The starting design is an antibody Fv directed at a YcxB-like protein domain-containing protein. Its heavy-chain loops lie mainly across the target's strands, while its light chain holds a glycine-rich loop. All structures and effects here come from computational prediction and may not reflect real binding.

Target: MTKINWGKGGSFNHGRVEGTDYRCERYAIGDKDNKEYWYMLADNHLTYLCAKGPFSTVEERDQHIIKEVEKRHESTNHR

Starting design: VH: DVQLVESGGGLVQPGGSLRLSCTVSGITISNHAMTWVRQAPGKGLEYIGYIILDRAKDYADSVKGRFTISKDTSKNTVYLQMNSLRAEDTAVYYCARGGVLGRYLDLWGQGTLVTVSS VL: DIQMTQSPSTLSASVGDRVTITCQSSQNEDDEIDVSWYQQKPGKAPKLLIYWADTLESGVPSRFSGSGSGTEFTLTISSLQPDDFATYYCAGSYNPYRATFGQGTKLEIK

This is the structural model for those sequences.
Amino acid sequence: MTKINWGKGGSFNHGRVEGTDYRCERYAIGDKDNKEYWYMLADNHLTYLCAKGPFSTVEERDQHIIKEVEKRHESTNHR
Amino acid sequence: DVQLVESGGGLVQPGGSLRLSCTVSGITISNHAMTWVRQAPGKGLEYIGYIILDRAKDYADSVKGRFTISKDTSKNTVYLQMNSLRAEDTAVYYCARGGVLGRYLDLWGQGTLVTVSS
Amino acid sequence: DIQMTQSPSTLSASVGDRVTITCQSSQNEDDEIDVSWYQQKPGKAPKLLIYWADTLESGVPSRFSGSGSGTEFTLTISSLQPDDFATYYCAGSYNPYRATFGQGTKLEIK
Repeated sequence: MTKINWGKGGSFNHGRVEGTDYRCERYAIGDKDNKEYWYMLADNHLTYLCAKGPFSTVEERDQHIIKEVEKRHESTNHR
Repeated sequence: DVQLVESGGGLVQPGGSLRLSCTVSGITISNHAMTWVRQAPGKGLEYIGYIILDRAKDYADSVKGRFTISKDTSKNTVYLQMNSLRAEDTAVYYCARGGVLGRYLDLWGQGTLVTVSS
Repeated sequence: DIQMTQSPSTLSASVGDRVTITCQSSQNEDDEIDVSWYQQKPGKAPKLLIYWADTLESGVPSRFSGSGSGTEFTLTISSLQPDDFATYYCAGSYNPYRATFGQGTKLEIK
């Protein structure tokens, strides 16, 4: 099961995707009543890969991170 | 080499307007948070606002409604439009780039001085 | 809004000393904060030292370190060098994407 390990105090918005070489950062953009959720994805050398959004919920964004990483991780493993 | 160069600073009267530019070389800025930070003479750093993903903007309460950040990706340039300027807006204005995963500012320009005075 | 409170405001120390600068976020332990540390020398732009509370920026000497979680964060210089005379700032970044700098700590070398 692909899981995002989010940082704690001082690195809260940084995530490591467990069992992979991928990292992410989470964003919540807009006013309290109209938030849009985004993320950025990079490898473990901090090479930028993509930015994705808007998502209407945190759950939708986080699931998209997992699916995007699973897709990329599967491609790497076929080498 | 990545460089950030601010320009457009100068002397302006209270109530006036000024537009600062931050031109970035060596990378495209579409993938980075771009931030304005100011420093009044002899004072600390004050966050002004940022733009990320061409859609996200935030402003410190002290400038909200008066300052606007915009980005022109074709020119690799970020702008700070400053309206209704006050004496307390006198400062060196820095632009800074967020890191790849970025809420830390890993590259700073050298700043441009804005003086608001009669 | 979250406040970042630095202490001390001014610190005098000798070459070779271990120095510690503290930054505290306002009293919300559920704050979604990212912390970074900056060095600024007179007439120069700030320079990033530490990000994600404890990660050293490339090219920064290993005598610098960061630590902390929750609401309290520290910058430590393990053995003070003459080049470390500067003003130091913490910054906290939080949702909805505000950032706040500490008021700064001026480190004076005796």

H: and L: mark heavy- and light-chain residues, numbered sequentially along each chain; residues without a prefix are the target's. Each mutant is built on and compared with the best design so far, and its mutations are dropped unless noted.

## Mutant 1

In CDR-H3, H:Gly99 has no lasting target contact, while H:Leu101 rests against Arg23, Cys24, Glu25, Met40, Ala42 and Leu46. Is binding lost with H:glycine 99 to leucine and H:leucine 101 to valine?

No, predicted binding is preserved. H:Leu99 reaches Leu46, and the shorter H:Val101 covers Glu25, Tyr27 and Met40. H:Gly102 loses its backbone hydrogen bond to Glu25, so gains and losses may cancel.

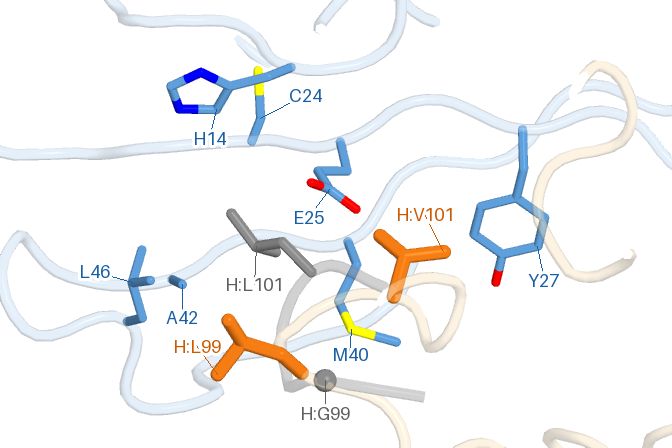
H:leucine 101 to valine and H:glycine 99 to leucine near Glu25, Met40 and Leu46, with old side chains gray, new ones orange and target residues blue. These views use one predicted model apiece and draw its polar contacts as dashes; the text follows the consensus of the predictions, so the two can differ.

## Mutant 2

H:Leu101 lies on the patch around Glu25 and Met40, and L:Tyr97 of CDR-L3 on Tyr27 and Ile29. With H:leucine 101 to valine and L:tyrosine 97 to proline, would the binder hold on more firmly?

Yes, the model expects a firmer hold, and both mutations are carried forward. H:Val101 keeps most of leucine's contacts and adds a backbone hydrogen bond to His14. L:Pro97 retains both partners and may stiffen its loop, where L:Asn95 now bonds to Ala28's backbone.

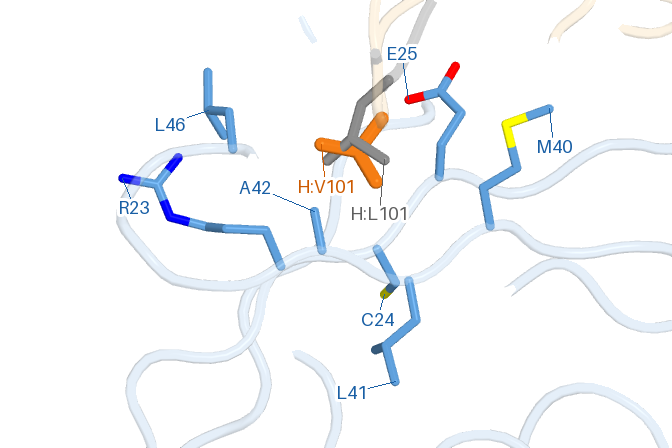
H:leucine 101 to valine beside Cys24, Glu25 and Met40.

## Mutant 3

In CDR-L1, L:Asp31 grazes Phe12, while L:Asp34 hydrogen-bonds to Asn13 and the backbone of Phe12 and Asn13, near the like-charged Glu25. Could L:aspartate 31 to asparagine and L:aspartate 34 to asparagine boost affinity?

No, predicted affinity falls sharply. The model cannot place this mutant reliably, so its contacts are unknown. A carboxylate may accept the target loop's hydrogen bonds better than an amide does.

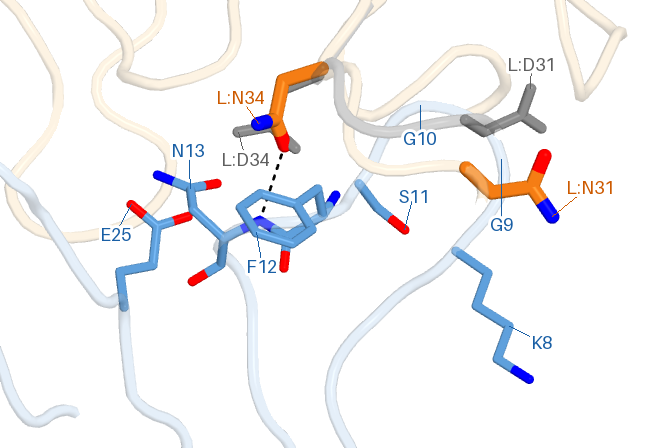
L:aspartate 34 to asparagine and L:aspartate 31 to asparagine beside the Lys8 to Asn13 loop.

## Mutant 4

L:Trp52 of CDR-L2 lies against Ser11, His14 and Leu46; L:Tyr94 of CDR-L3 has no regular partner. Do L:tryptophan 52 to glycine and L:tyrosine 94 to histidine sacrifice binding strength?

Yes, computed strength drops. L:His94 gains Phe12 and Asn13, but L:Gly52 only skims the target loop and H:Val101 loses several contacts. Removing the broad indole probably leaves a gap.

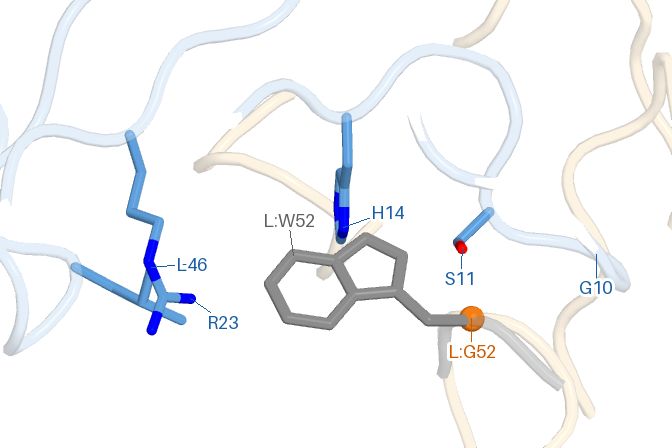
L:tryptophan 52 to glycine near Ser11, His14 and Leu46.

## Mutant 5

H:Tyr50 of CDR-H2 stays off the target. H:Arg103 of CDR-H3 touches Asn13, forms a salt bridge with Glu25 and hydrogen-bonds to Arg26's backbone. Would a mutant with H:tyrosine 50 to valine and H:arginine 103 to tyrosine bind less well?

Yes, it is predicted to bind less well. H:Val50 makes no contact, and H:Tyr103 merely brushes Glu25. Losing the positive charge beside that acid is a plausible cause.

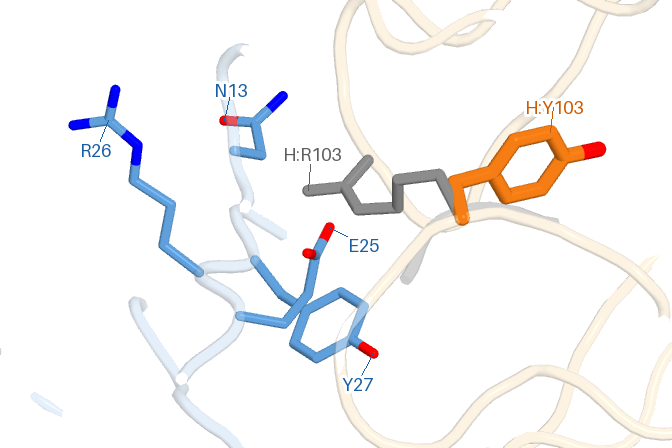
H:arginine 103 to tyrosine near Asn13, Glu25 and Arg26.

## Mutant 6

H:Arg103 engages Asn13, Glu25 and Arg26, and the framework residue L:Tyr51 grazes Leu46. Is binding lost with H:arginine 103 to methionine and L:tyrosine 51 to threonine?

Yes, modelled binding declines. Neither new residue holds the target. Methionine is long and flexible like arginine, but lacks the charge and hydrogen-bond donors that seem to suit this polar spot.

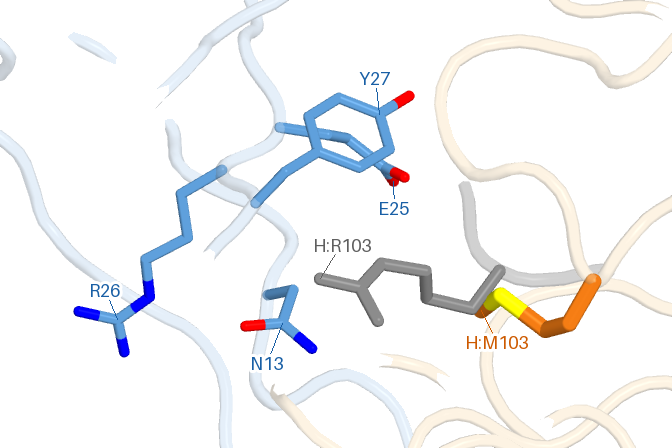
H:arginine 103 to methionine near Asn13, Glu25 and Arg26.

## Mutant 7

H:Arg55 of CDR-H2 pairs with Glu36 and leans on Trp38 and Pro54, while H:Arg103 pairs with Glu25. Would H:arginine 55 to asparagine and H:arginine 103 to tyrosine give a firmer hold?

No, the predicted hold is weaker. H:Asn55 only skims Ile29 and Trp38. H:Tyr103 keeps Asn13 and the bond to Arg26, but both salt bridges disappear, which probably explains the decline.

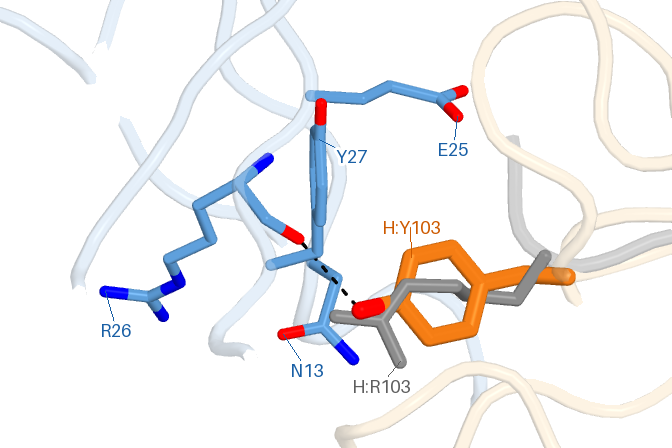
H:arginine 103 to tyrosine beside Asn13, Glu25, Arg26 and Tyr27.

## Mutant 8

H:Gly102 makes a backbone hydrogen bond to Glu25, and L:Ala53 of CDR-L2 sits against Gly10. Could H:glycine 102 to serine and L:alanine 53 to serine boost affinity?

No, computed affinity drops steeply. Both contacts survive, and L:Ser53 adds a bond to Gly9's backbone, although L:Asn95 loses one to Asn13. The contacts do not explain so large a fall; CDR-H3 may need glycine's flexibility.

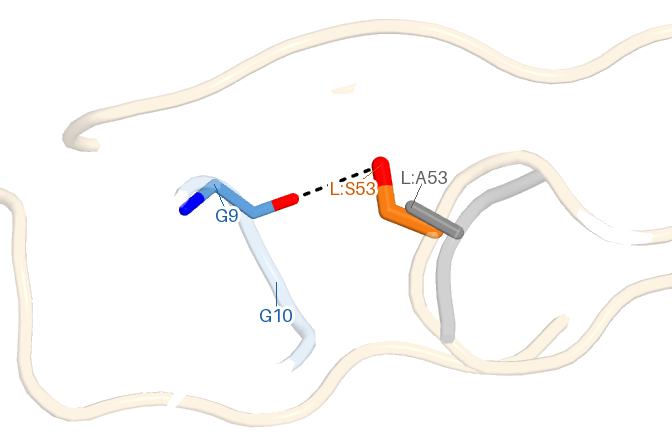
L:alanine 53 to serine beside Gly9 and Gly10.

## Mutant 9

Neither H:Tyr50 nor H:Gly99 keeps a target contact. Do H:tyrosine 50 to methionine and H:glycine 99 to leucine sacrifice binding strength?

No, predicted strength improves, and both are carried forward. H:Met50 stays off the target and H:Leu99 just grazes Glu25. H:Val100 gains Met40, while H:Val101 gains Tyr27 but gives up His14, Cys24 and Leu41. The benefit may come indirectly, from a resettled CDR-H3.

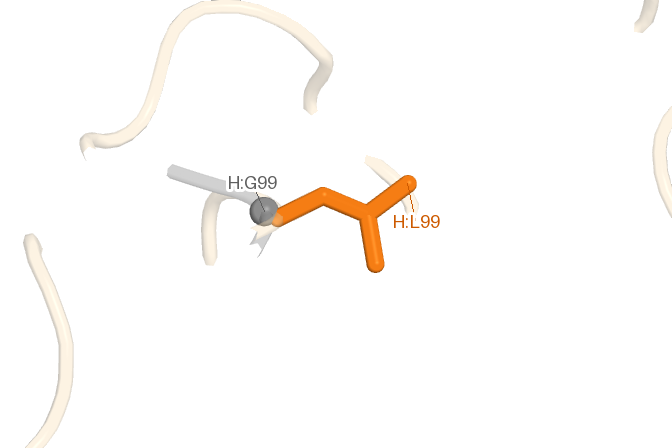
H:glycine 99 to leucine, with no target residue close enough to draw.

## Mutant 10

H:Asp58 of CDR-H2 and H:Gly98 of CDR-H3 both lack regular target partners. Would a mutant with H:aspartate 58 to proline and H:glycine 98 to glutamine bind less well?

No, it is expected to bind about as well. H:Pro58 stays clear and H:Gln98 brushes Glu25. New contacts with Tyr48, Ala51 and Arg23 may offset losses at Tyr27 and Leu46.

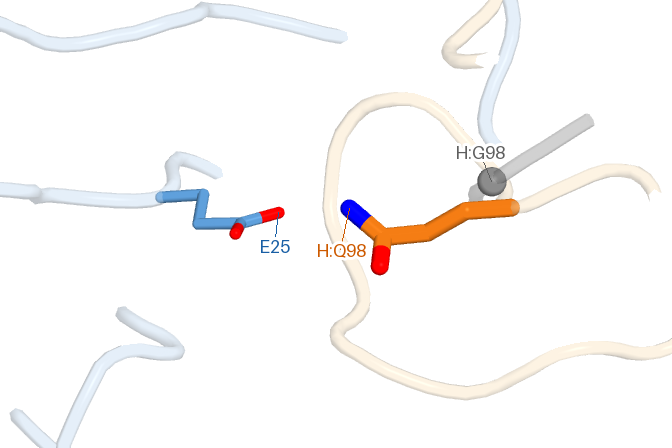
H:glycine 98 to glutamine near Glu25.

## Mutant 11

H:Lys57 of CDR-H2, like H:Gly98, has no lasting hold on the target. Is binding lost with H:lysine 57 to phenylalanine and H:glycine 98 to glutamine?

Yes, predicted binding declines greatly. H:Phe57 skims Ile29, H:Gln98 finds no partner, and contacts with Tyr27, Leu46 and Gly9 are lost elsewhere. Since mutant 10 tolerates the glutamine, suspicion falls on the phenylalanine, though the contacts hardly explain the size of the drop.

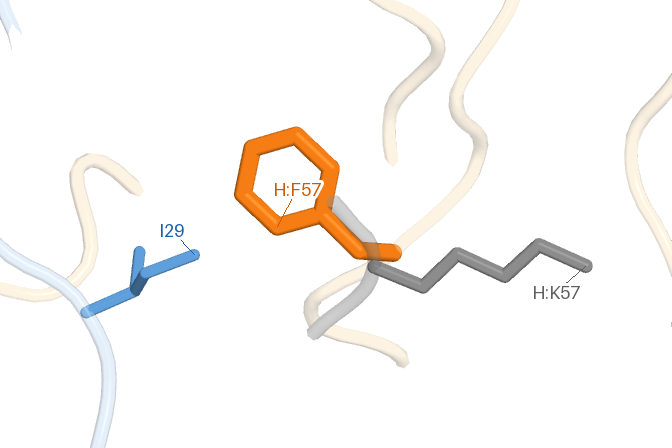
H:lysine 57 to phenylalanine near Ile29.

## Mutant 12

H:Ala33 of CDR-H1 and H:Gly98 are small residues without firm target contacts. Would H:alanine 33 to valine and H:glycine 98 to glutamine tighten the hold?

No, the modelled hold loosens. Both new side chains graze Tyr27, while H:Val101 loses it and picks up Cys24 and Ala42. Together they may crowd this part of the interface.

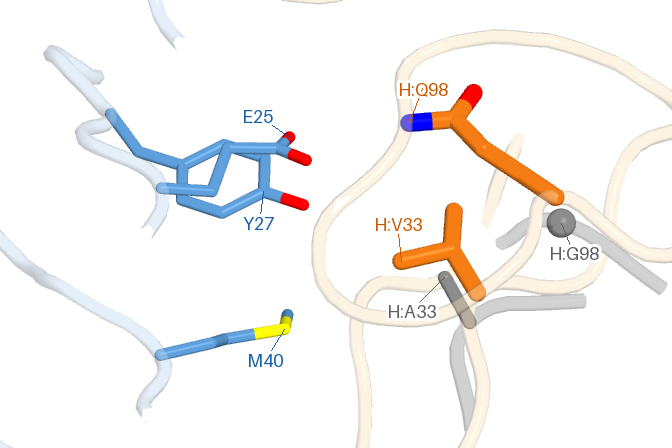
H:alanine 33 to valine and H:glycine 98 to glutamine near Glu25, Tyr27 and Met40.

## Mutant 13

H:Ile52 of CDR-H2 rests on Tyr27, and L:Asp34 grips Ser11 to Asn13. Could H:isoleucine 52 to valine and L:aspartate 34 to glutamate boost affinity?

No, predicted affinity is much lower. H:Val52 hardly reaches Tyr27. L:Glu34 keeps the hydrogen bonds but sits close to the like-charged Glu25, and light-chain contacts with Gly9 and Gly10 are lost. Its extra length may unsettle the fit.

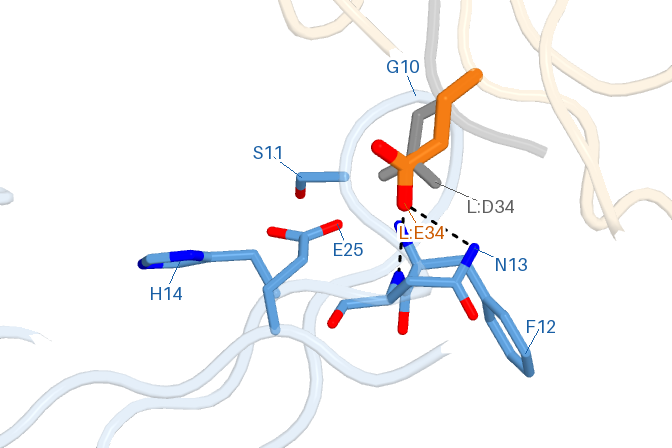
L:aspartate 34 to glutamate near Ser11, Phe12, Asn13 and Glu25.

## Mutant 14

In CDR-L1, L:Glu32 lies against Phe12, and L:Ile33 skims Gly10 to Phe12. Do L:glutamate 32 to methionine and L:isoleucine 33 to phenylalanine sacrifice binding strength?

Yes, computed strength falls. L:Phe33 makes a backbone bond with Phe12, but L:Met32 only brushes it. H:Ile52 and L:Asn95 both lose Tyr27, suggesting that the binder shifts.

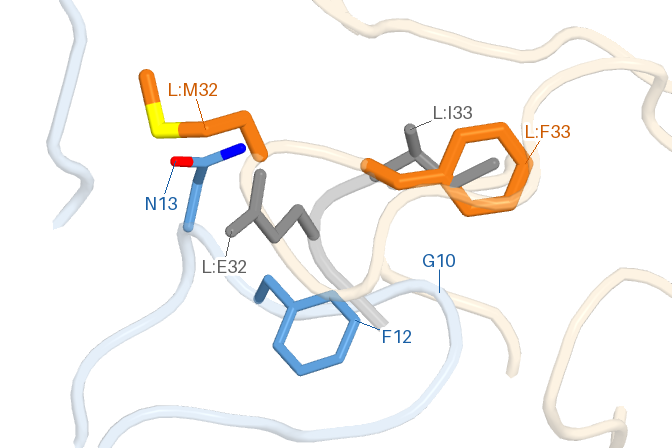
L:isoleucine 33 to phenylalanine and L:glutamate 32 to methionine beside Gly10, Phe12 and Asn13.

## Mutant 15

H:Val101 covers Glu25, Tyr27 and Met40 and bonds to Glu25 through its backbone; L:Ile33 grazes the target loop. Would a mutant with H:valine 101 to asparagine and L:isoleucine 33 to serine bind less well?

Yes, weaker binding is predicted. L:Ser33 forms a backbone bond with Gly10, but H:Asn101 scarcely meets valine's partners. A polar amide probably suits Tyr27 and Met40 poorly.

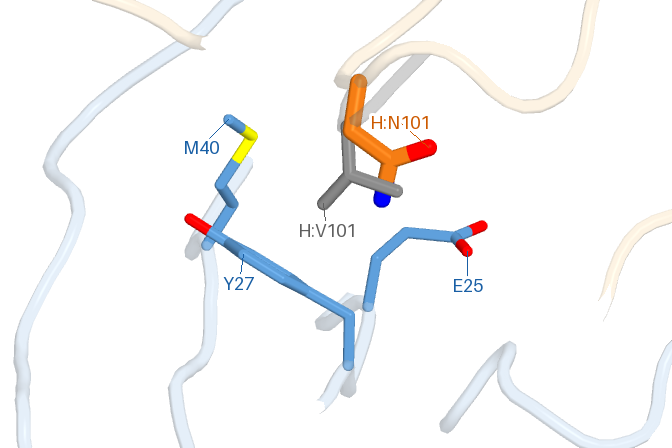
H:valine 101 to asparagine near Glu25, Tyr27 and Met40.

## Mutant 16

H:Tyr104 of CDR-H3 brushes Gly10, Ser11 and Glu25, and L:Asp31 now hydrogen-bonds to Gly9's backbone. Is binding lost with H:tyrosine 104 to serine and L:aspartate 31 to asparagine?

Yes, expected binding declines. H:Ser104 falls out of contact and L:Asn31 loses the bond; either could matter. The drop is milder than in mutant 3, hinting that L:Asp34 contributes there.

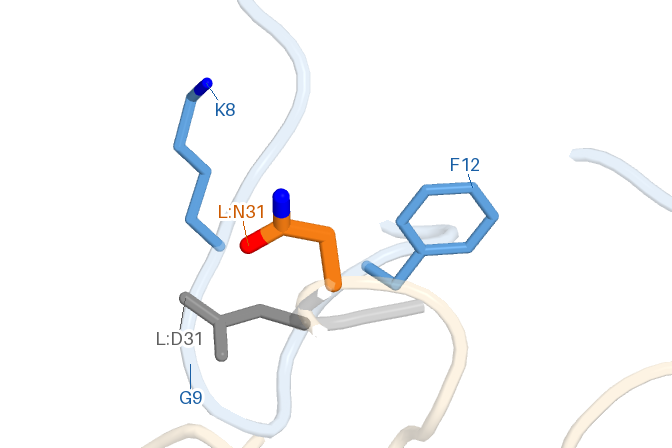
L:aspartate 31 to asparagine near Lys8, Gly9 and Phe12.

## Mutant 17

H:Val100 rests against Glu25 and Met40, and L:Glu32 against Phe12. Would H:valine 100 to histidine and L:glutamate 32 to tryptophan give a firmer hold?

No, the predicted hold is less firm. L:Trp32 keeps Phe12, while H:His100 turns to Leu46 and bonds to its backbone. That may be poor compensation for leaving Met40.

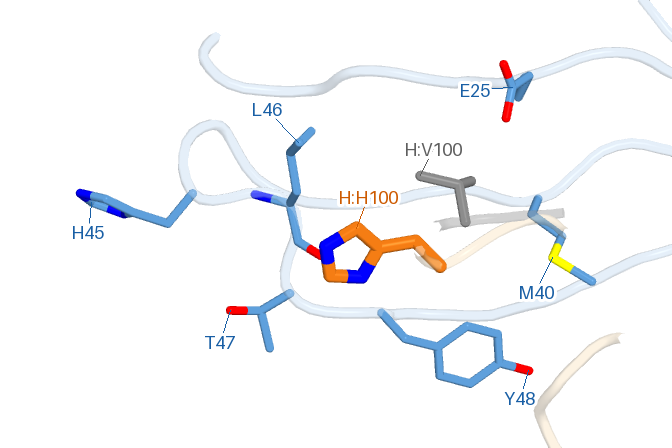
H:valine 100 to histidine near Glu25, Met40 and Leu46.

## The final design

Mutant 9 is the best overall, carrying H:Met50, H:Leu99, H:Val101 and L:Pro97. It is predicted to bind far better than the start, with moderate confidence in the modelled interface.

Final design: VH: DVQLVESGGGLVQPGGSLRLSCTVSGITISNHAMTWVRQAPGKGLEYIGMIILDRAKDYADSVKGRFTISKDTSKNTVYLQMNSLRAEDTAVYYCARGLVVGRYLDLWGQGTLVTVSS VL: DIQMTQSPSTLSASVGDRVTITCQSSQNEDDEIDVSWYQQKPGKAPKLLIYWADTLESGVPSRFSGSGSGTEFTLTISSLQPDDFATYYCAGSYNPPRATFGQGTKLEIK

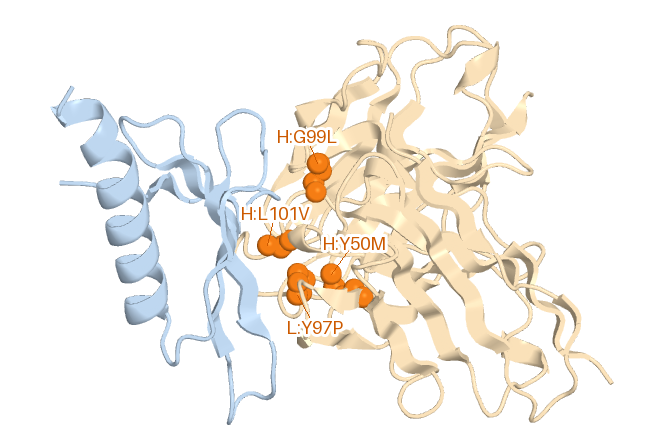
The final complex, with the target pale blue, the binder pale orange and side chains that differ from the start as orange spheres.

## What the target wants

Because the mutations come in pairs, preferences at single positions are inferences. On the strands, the predictions favor compact nonpolar side chains: H:Val100, H:Val101, H:Ile52 and L:Pro97 over Tyr27 and Met40, with H:Leu53 by Trp38. They favor H:Arg103 near Asn13, Glu25 and Arg26, although its salt bridge is absent from the final model, and glycine at H:102.

At the Gly9 to Asn13 loop, they favor short acidic side chains at L:31 and especially L:34 for hydrogen bonding, with the broad L:Trp52 spanning Ser11, His14 and Leu46. They argue against neutralizing or lengthening L:Asp34, removing the charge at H:103, placing polar residues at H:100 or H:101, and adding bulky hydrophobic groups at H:57 or L:32.